The target is a DUF4365 domain-containing protein from Cyanophyceae.

Target sequence: MMKQDMKHFIAQRAENLAVVYLSRSHNLAIEHMRADYGLDLLVTILRDNLPTGRVFGVQVQAQEGLLQDTPVEIAFHLSPQERSYLKELPFPVCALLFTMDNDMGYGKWLRYPTANQTNPYSLAQSSWRCLDELPIEQMLKEVNAWYDQKSLPAVQLENS

Starting minibinder sequence: MRAKFLSPAAIFAYLLRLVRQAARDRNGGDDGGEPSPFALRWAFVVFRRLVRLQREHRRARRRQ

Modelled complex:
Amino acid sequence: MMKQDMKHFIAQRAENLAVVYLSRSHNLAIEHMRADYGLDLLVTILRDNLPTGRVFGVQVQAQEGLLQDTPVEIAFHLSPQERSYLKELPFPVCALLFTMDNDMGYGKWLRYPTANQTNPYSLAQSSWRCLDELPIEQMLKEVNAWYDQKSLPAVQLENS
Amino acid sequence: MRAKFLSPAAIFAYLLRLVRQAARDRNGGDDGGEPSPFALRWAFVVFRRLVRLQREHRRARRRQ
């Protein structure tokens, strides 16, 4: 198999692993995006099977081997164009990286709510977390906390 | 909080507010910030998605 073809299989497998992780929640609608959008997945948070208006994006990458002594930041690449694109998105974006030898997953917010006074939508600088130690509900709590801090009316949600 | 059905106009208005706030934050809080084309494209993508999800939910309820 040519290296180009192997890269496509690995990327597809990683995207499937991302969906498996995300689908552990019963409160998400997951859309696969076309390659020209710059994100692999668009995820909508649901309440009672209705969309809440809260979304986040996911960019998925794969590595053929294990992350032995290689830091996860080195294994995950963003081009200058991708970094510029992410700074313009109006919603959170997480990165998911999977090692194909053992299907281990790692997650990090690429665009994450921060206390950065000069650029609250800049790419977040947070540590990578092993998905085995990060229940999907914790990720959703972080997304919801970000939306709760926005000065937006809650037109999609009823006050309870 | 509970989700409720919203008109397409209300969904679009919500998304425009989200996009405008992102543009304002990118410009350091200046009122004159224009949403980027990429942000507007994504607002359209999200808009269509939310409308579709609401329609699918309505159809599922009718079949029950």

All structures and binding outcomes described here are computed, not measured.

## Design 1

R17S and R26Y are together predicted to be neutral, so the starting binder remains the parent sequence. In helix 1, serine keeps the arginine's contact with target P153, while Y26 trades a marginal approach to target E88 for contact with K87. Neither arginine appears essential.

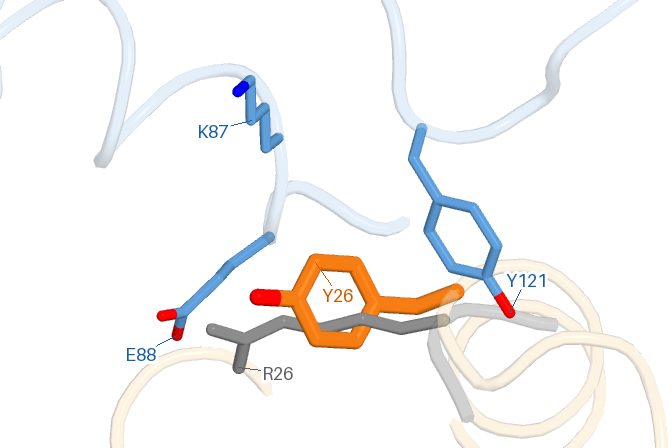
R26Y near target K87, E88 and Y121, with the old side chain gray, the new one orange and target residues blue. Dashes in these pictures mark polar contacts in a single prediction; some don't hold up in repeat predictions, and the text doesn't count them.

## Design 2

With F5Q, A10T and D25L, the modelled interface deteriorates sharply. Q5 still meets target L50, and position 10 has no stable contact either way. Leucine at 25 reaches target P120 but cannot keep the salt bridge to K150, a plausible though unisolated cause of the decline.

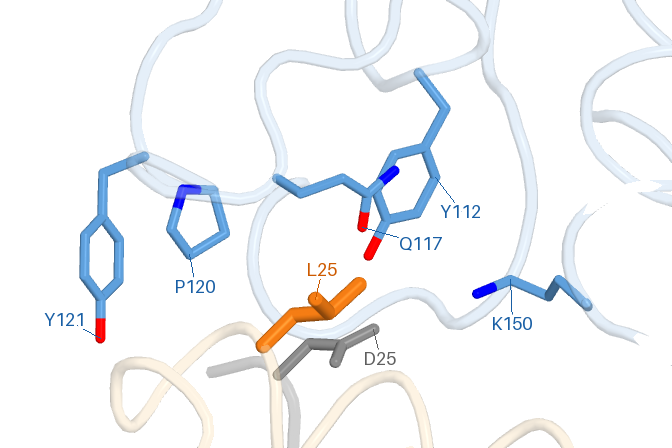
D25L with target Y112, P120, Y121 and K150.

## Design 3

R17F and A22L are predicted to impair binding severely. The variant cannot be placed reliably, so its contacts are unknown. In the parent, these helix 1 positions lie against target P153 and P90, respectively, and larger hydrophobic groups may not fit there.

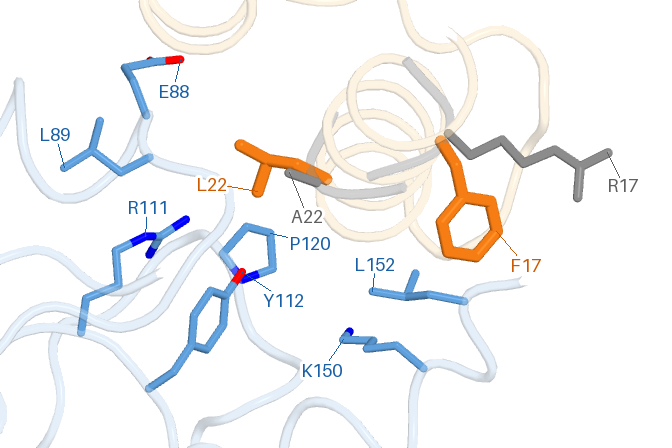
A22L and R17F near target E88, L89, K150 and L152.

## Design 4

The predicted effect of L18D and L53F is strongly negative, and the binding mode becomes uncertain. Binder L18 in helix 1 normally sits against target P90, Y147 and L152, a largely nonpolar site where a carboxylate would be costly to bury. In helix 2, phenylalanine may crowd the space that L53 fills beside target A29, T44 and P51.

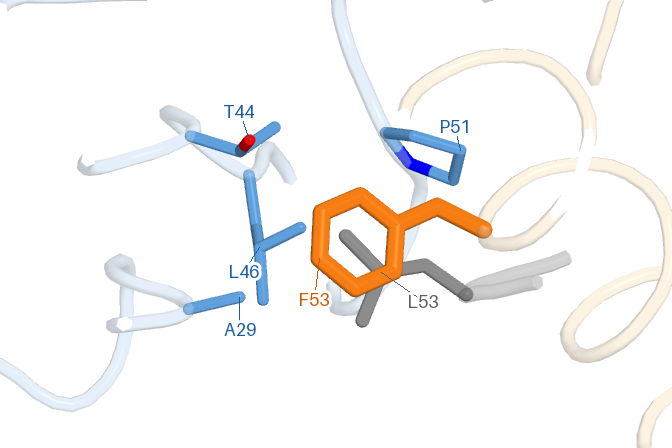
L53F with target A29, T44, L46 and P51.

## Design 5

D25Q, W42V and L50N are predicted to be highly deleterious. Glutamine gives up the salt bridge to target K150. Valine in helix 2 retains target Y37, L89 and F91 but no longer reaches M33, L39 or L42. Polar N50 only grazes target P51 and G53, against which the leucine rested. Any of these losses could contribute.

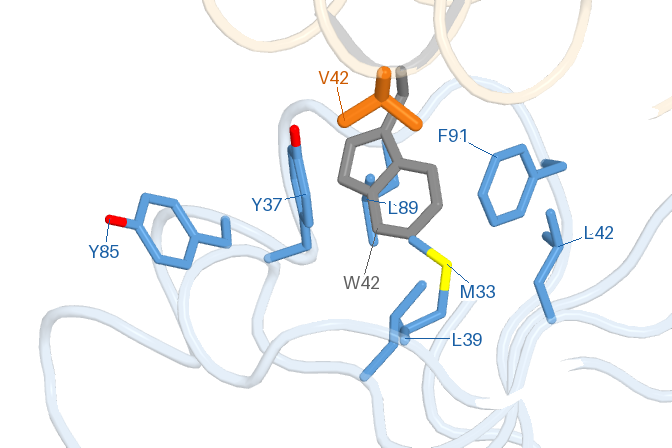
W42V among target M33, Y37, L39, L89 and F91.

## Design 6

M1P, Y14W and R49I leave predicted binding about the same. Proline loses the N-terminal backbone hydrogen bond to target R47. W14 extends to target R54 and Y147, and its hydrogen bond moves from the G53 backbone to that of P153. I49 stays against target E31 without the salt bridge. Gains and losses may cancel.

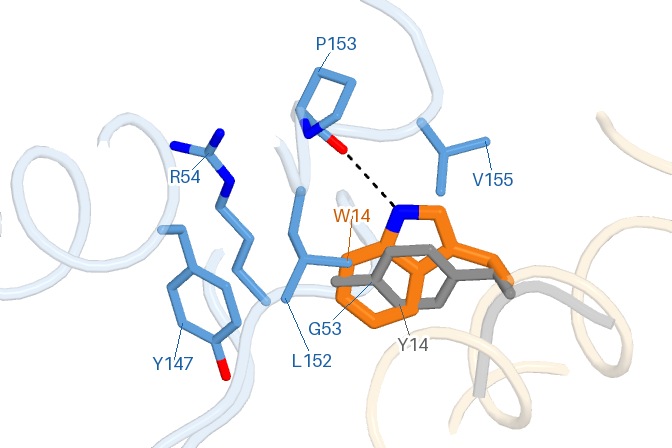
Y14W with target G53, R54, Y147, L152 and P153.

## Design 7

With Q21D and H57E, the modelled interface improves, and this design becomes the parent sequence. D21 in helix 1 turns a marginal contact with target K150 into a steady one, plausibly helped by the opposite charges. E57 in helix 2 loses the hydrogen bond to the target N49 backbone but stays against N49 and L50, while binder R61 gains one to the D48 backbone. The two mutations' contributions cannot be separated.

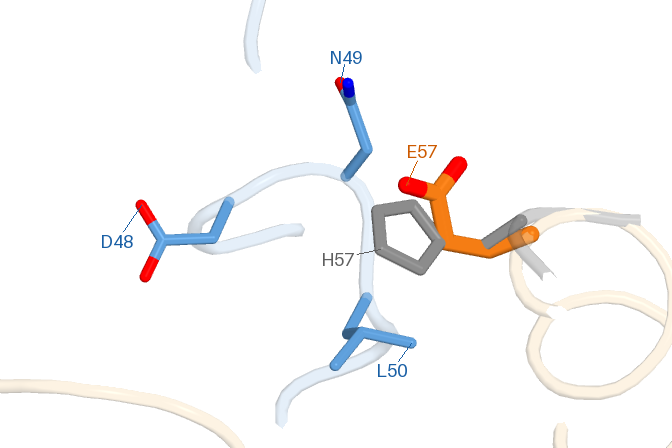
H57E beside target D48, N49 and L50.

## Design 8

R17W, S36N and W42T have little net predicted effect. W17 adds contacts with target K150 and S151, loop residue N36 touches target E88 without serine's hydrogen bond, and T42 retains only target L89 and F91. Losing W42 is therefore tolerable here, perhaps because W17 compensates.

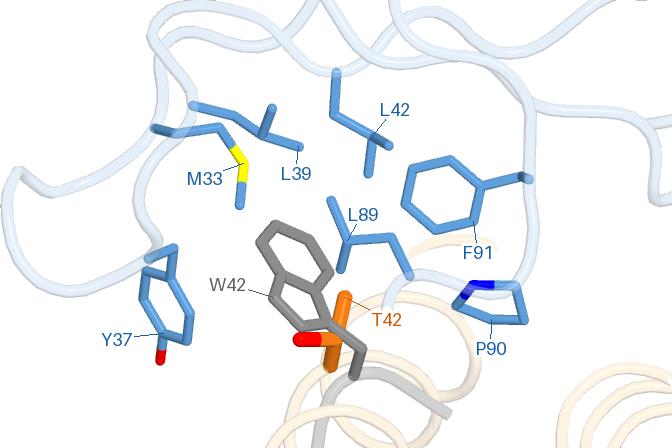
W42T among target M33, Y37, L39, L89 and F91.

## Design 9

The pair M1V and A22G is predicted to be neutral. V1 loosens the contact with target N159, and G22 loses the one with target P90. Neither contact seems to contribute much.

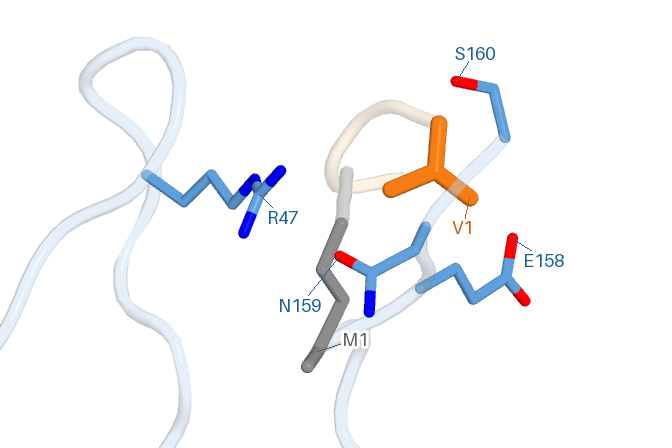
M1V near target R47, E158, N159 and S160, with the old binder laid onto the new pose.

## Design 10

R17A, A39L and R49I are predicted to improve binding, and all three pass into the parent sequence. A17 keeps target P153 but releases L152. Binder L39 in helix 2 reaches target P90, which the alanine did not, and binder W42 now meets it too. I49 again gives up the salt bridge to target E31, although binder R52 still supplies one. Better nonpolar coverage of P90 may explain the gain, but no variant isolates it.

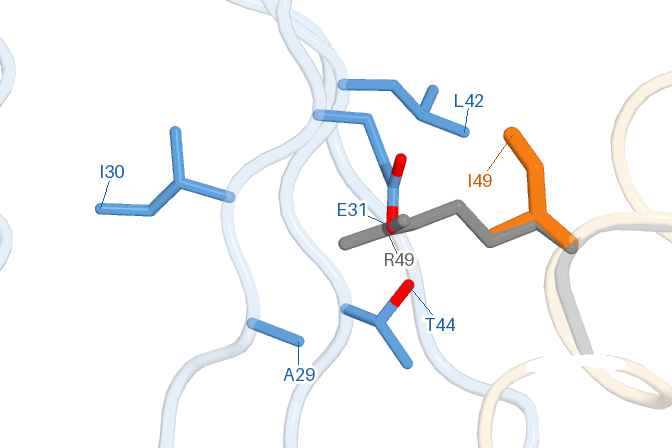
R49I with target A29, E31, L42 and T44.

## Design 11

M1G, R41M and W42L have a large negative predicted effect, leaving no dependable model of the complex. In the parent, M1 is peripheral, R41 lies against target Y37, and W42 spans the hydrophobic patch from target M33 to F91 while hydrogen bonding to Y85. Losing the indole is a likely contributor, though design 8 shows that its importance depends on context.

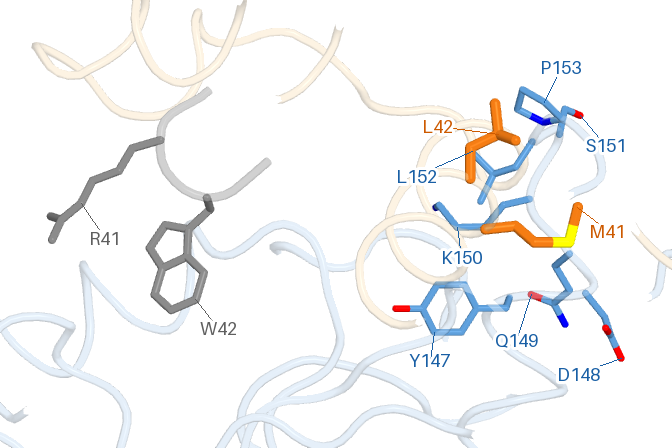
W42L and R41M with target residues Y147 to P153, the variant laid onto the earlier design's pose.

## Design 12

D21Y, L53D and Q54N are predicted to impair binding greatly, and the binder's position is unresolved. Tyrosine cannot form the salt bridge that D21 makes with target K150 in the parent. Aspartate would put charge where L53 meets target A29, T44 and P51, and N54 shortens another side chain touching P51.

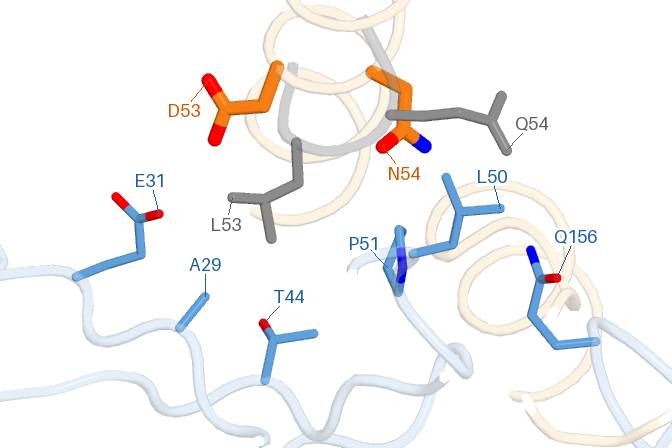
L53D and Q54N near target A29, T44 and P51, the variant laid onto the earlier design's pose.

## Design 13

For L6R, A10E and L40Y, the modelled interface is essentially unchanged in quality. In the N-terminal loop, R6 exchanges contacts with target V155 and Q156 for one with L157 and a hydrogen bond to the A154 backbone. Positions 10 and 40 make no persistent target contact before or after, which may explain their tolerance.

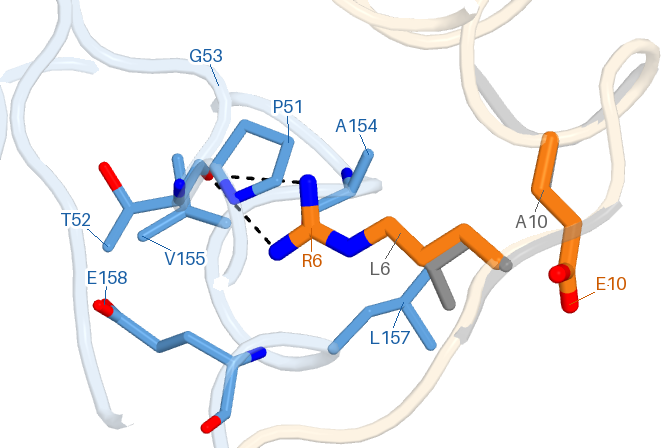
L6R and A10E near target A154, V155 and L157.

## Design 14

A3S, A17T and F38L are predicted to be deleterious. S3 hydrogen bonds to the target R47 backbone but loses D48, and binder K4 loses its bond to target Q156. T17 shifts from target P153 to L152. In helix 2, L38 keeps target Y85 and E88 but falls short of L89, suggesting that the phenyl ring covers this surface better.

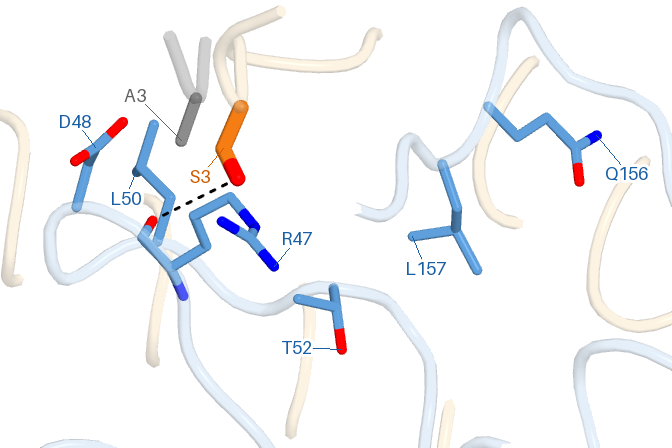
A3S with target R47, D48, L50 and Q156.

## Design 15

The predicted effect of R26Q, R41K and V45I is negligible. Q26 loses the salt bridge to target E88 and K41 leaves target Y37, while I45 maintains valine's contact with that ring. Both arginine contacts appear dispensable here.

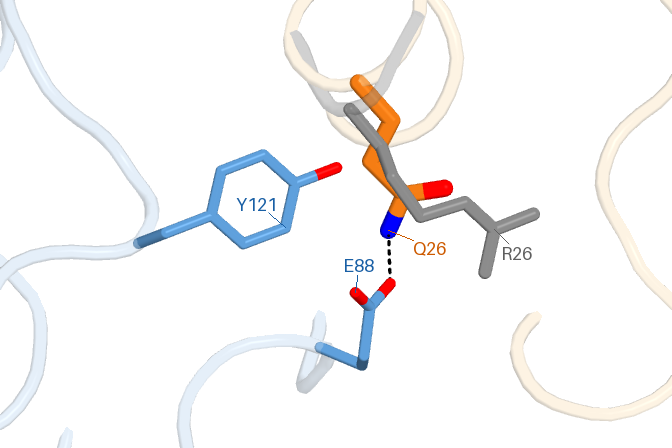
R26Q beside target E88 and Y121.

## Design 16

With R41F and E57A, the modelled interface deteriorates. F41 still meets target Y37, but binder V45 no longer does. A57 keeps target L50 and loses N49. Other contacts form elsewhere, so the contact changes do not clearly account for the decline.

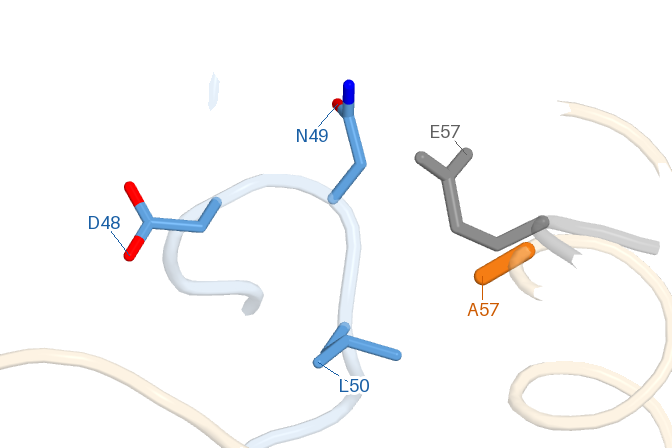
E57A beside target D48, N49 and L50.

## Design 17

F5P and V45I make no appreciable difference to predicted binding. P5 preserves the contact with target L50, and I45 the one with target Y37. The loss of the backbone hydrogen bond from binder K4 to target Q156 seems to cost little.

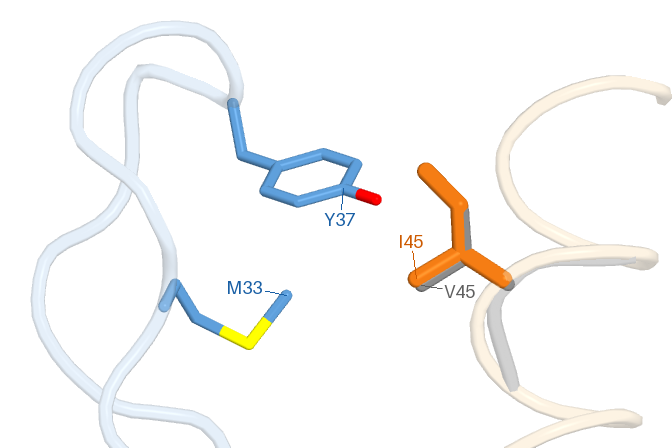
V45I with target M33 and Y37.

## Design 18

D21L, F38T and L53A are predicted to impair binding. L21 exchanges the salt bridge to target K150 for contact with L152. T38 loses target L89, and A53 keeps target P51 but not A29 or T44. Lost charge pairing and thinner hydrophobic packing may both matter.

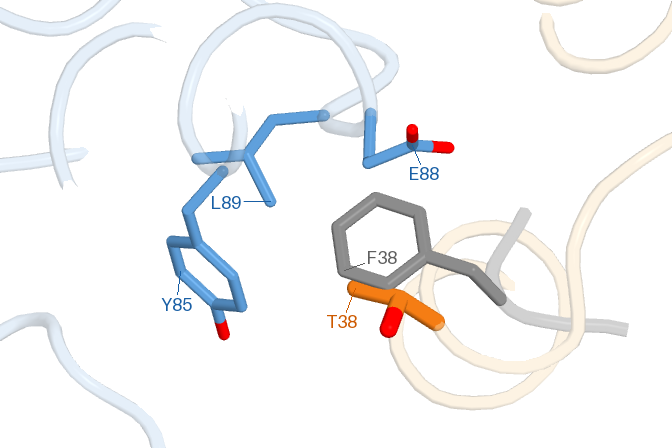
F38T with target Y85, E88 and L89.

## What the predictions favor

The best predicted binder is design 10, which carries R17A, Q21D, A39L, R49I and H57E.

Final sequence: MRAKFLSPAAIFAYLLALVRDAARDRNGGDDGGEPSPFLLRWAFVVFRILVRLQREERRARRRQ

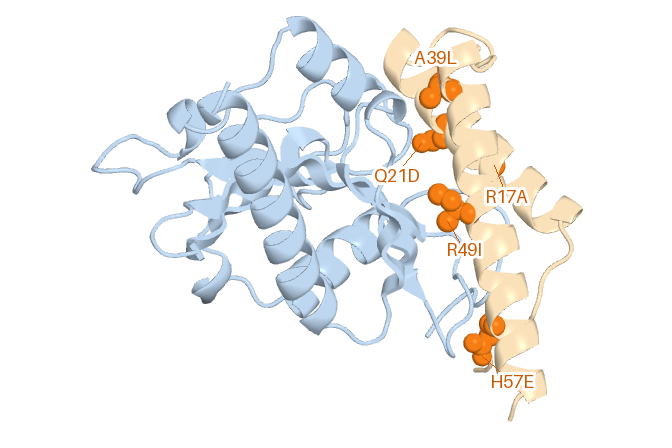
The final complex, with the target pale blue, the binder pale orange and side chains that differ from the start as orange spheres.

Because mutations always came in groups, these preferences are inferences. In helix 2, the predictions favor large hydrophobic side chains at 38, 39 and 42 against target Y85, L89, P90 and F91, with W42 extending to M33 and Y37, although one design tolerates its loss. Leucine suits position 53 beside target A29, T44 and P51, as every design replacing it fares worse. Binder R52 pairs with target E31, leaving position 49 free to be nonpolar, and E57 suits the target loop at N49 and L50.

In helix 1, the predictions favor an aromatic residue at 14 near target G53 and V155, leucine at 18 against target L152, and aspartates at 21 and 25 near target K150. Binder positions 1, 6, 26 and 40 appear permissive, and 45 accepts valine or isoleucine.

The changes to avoid are charge at 18 or 53, bulk at 22, smaller side chains at 38, and removal of the acidic residues near target K150.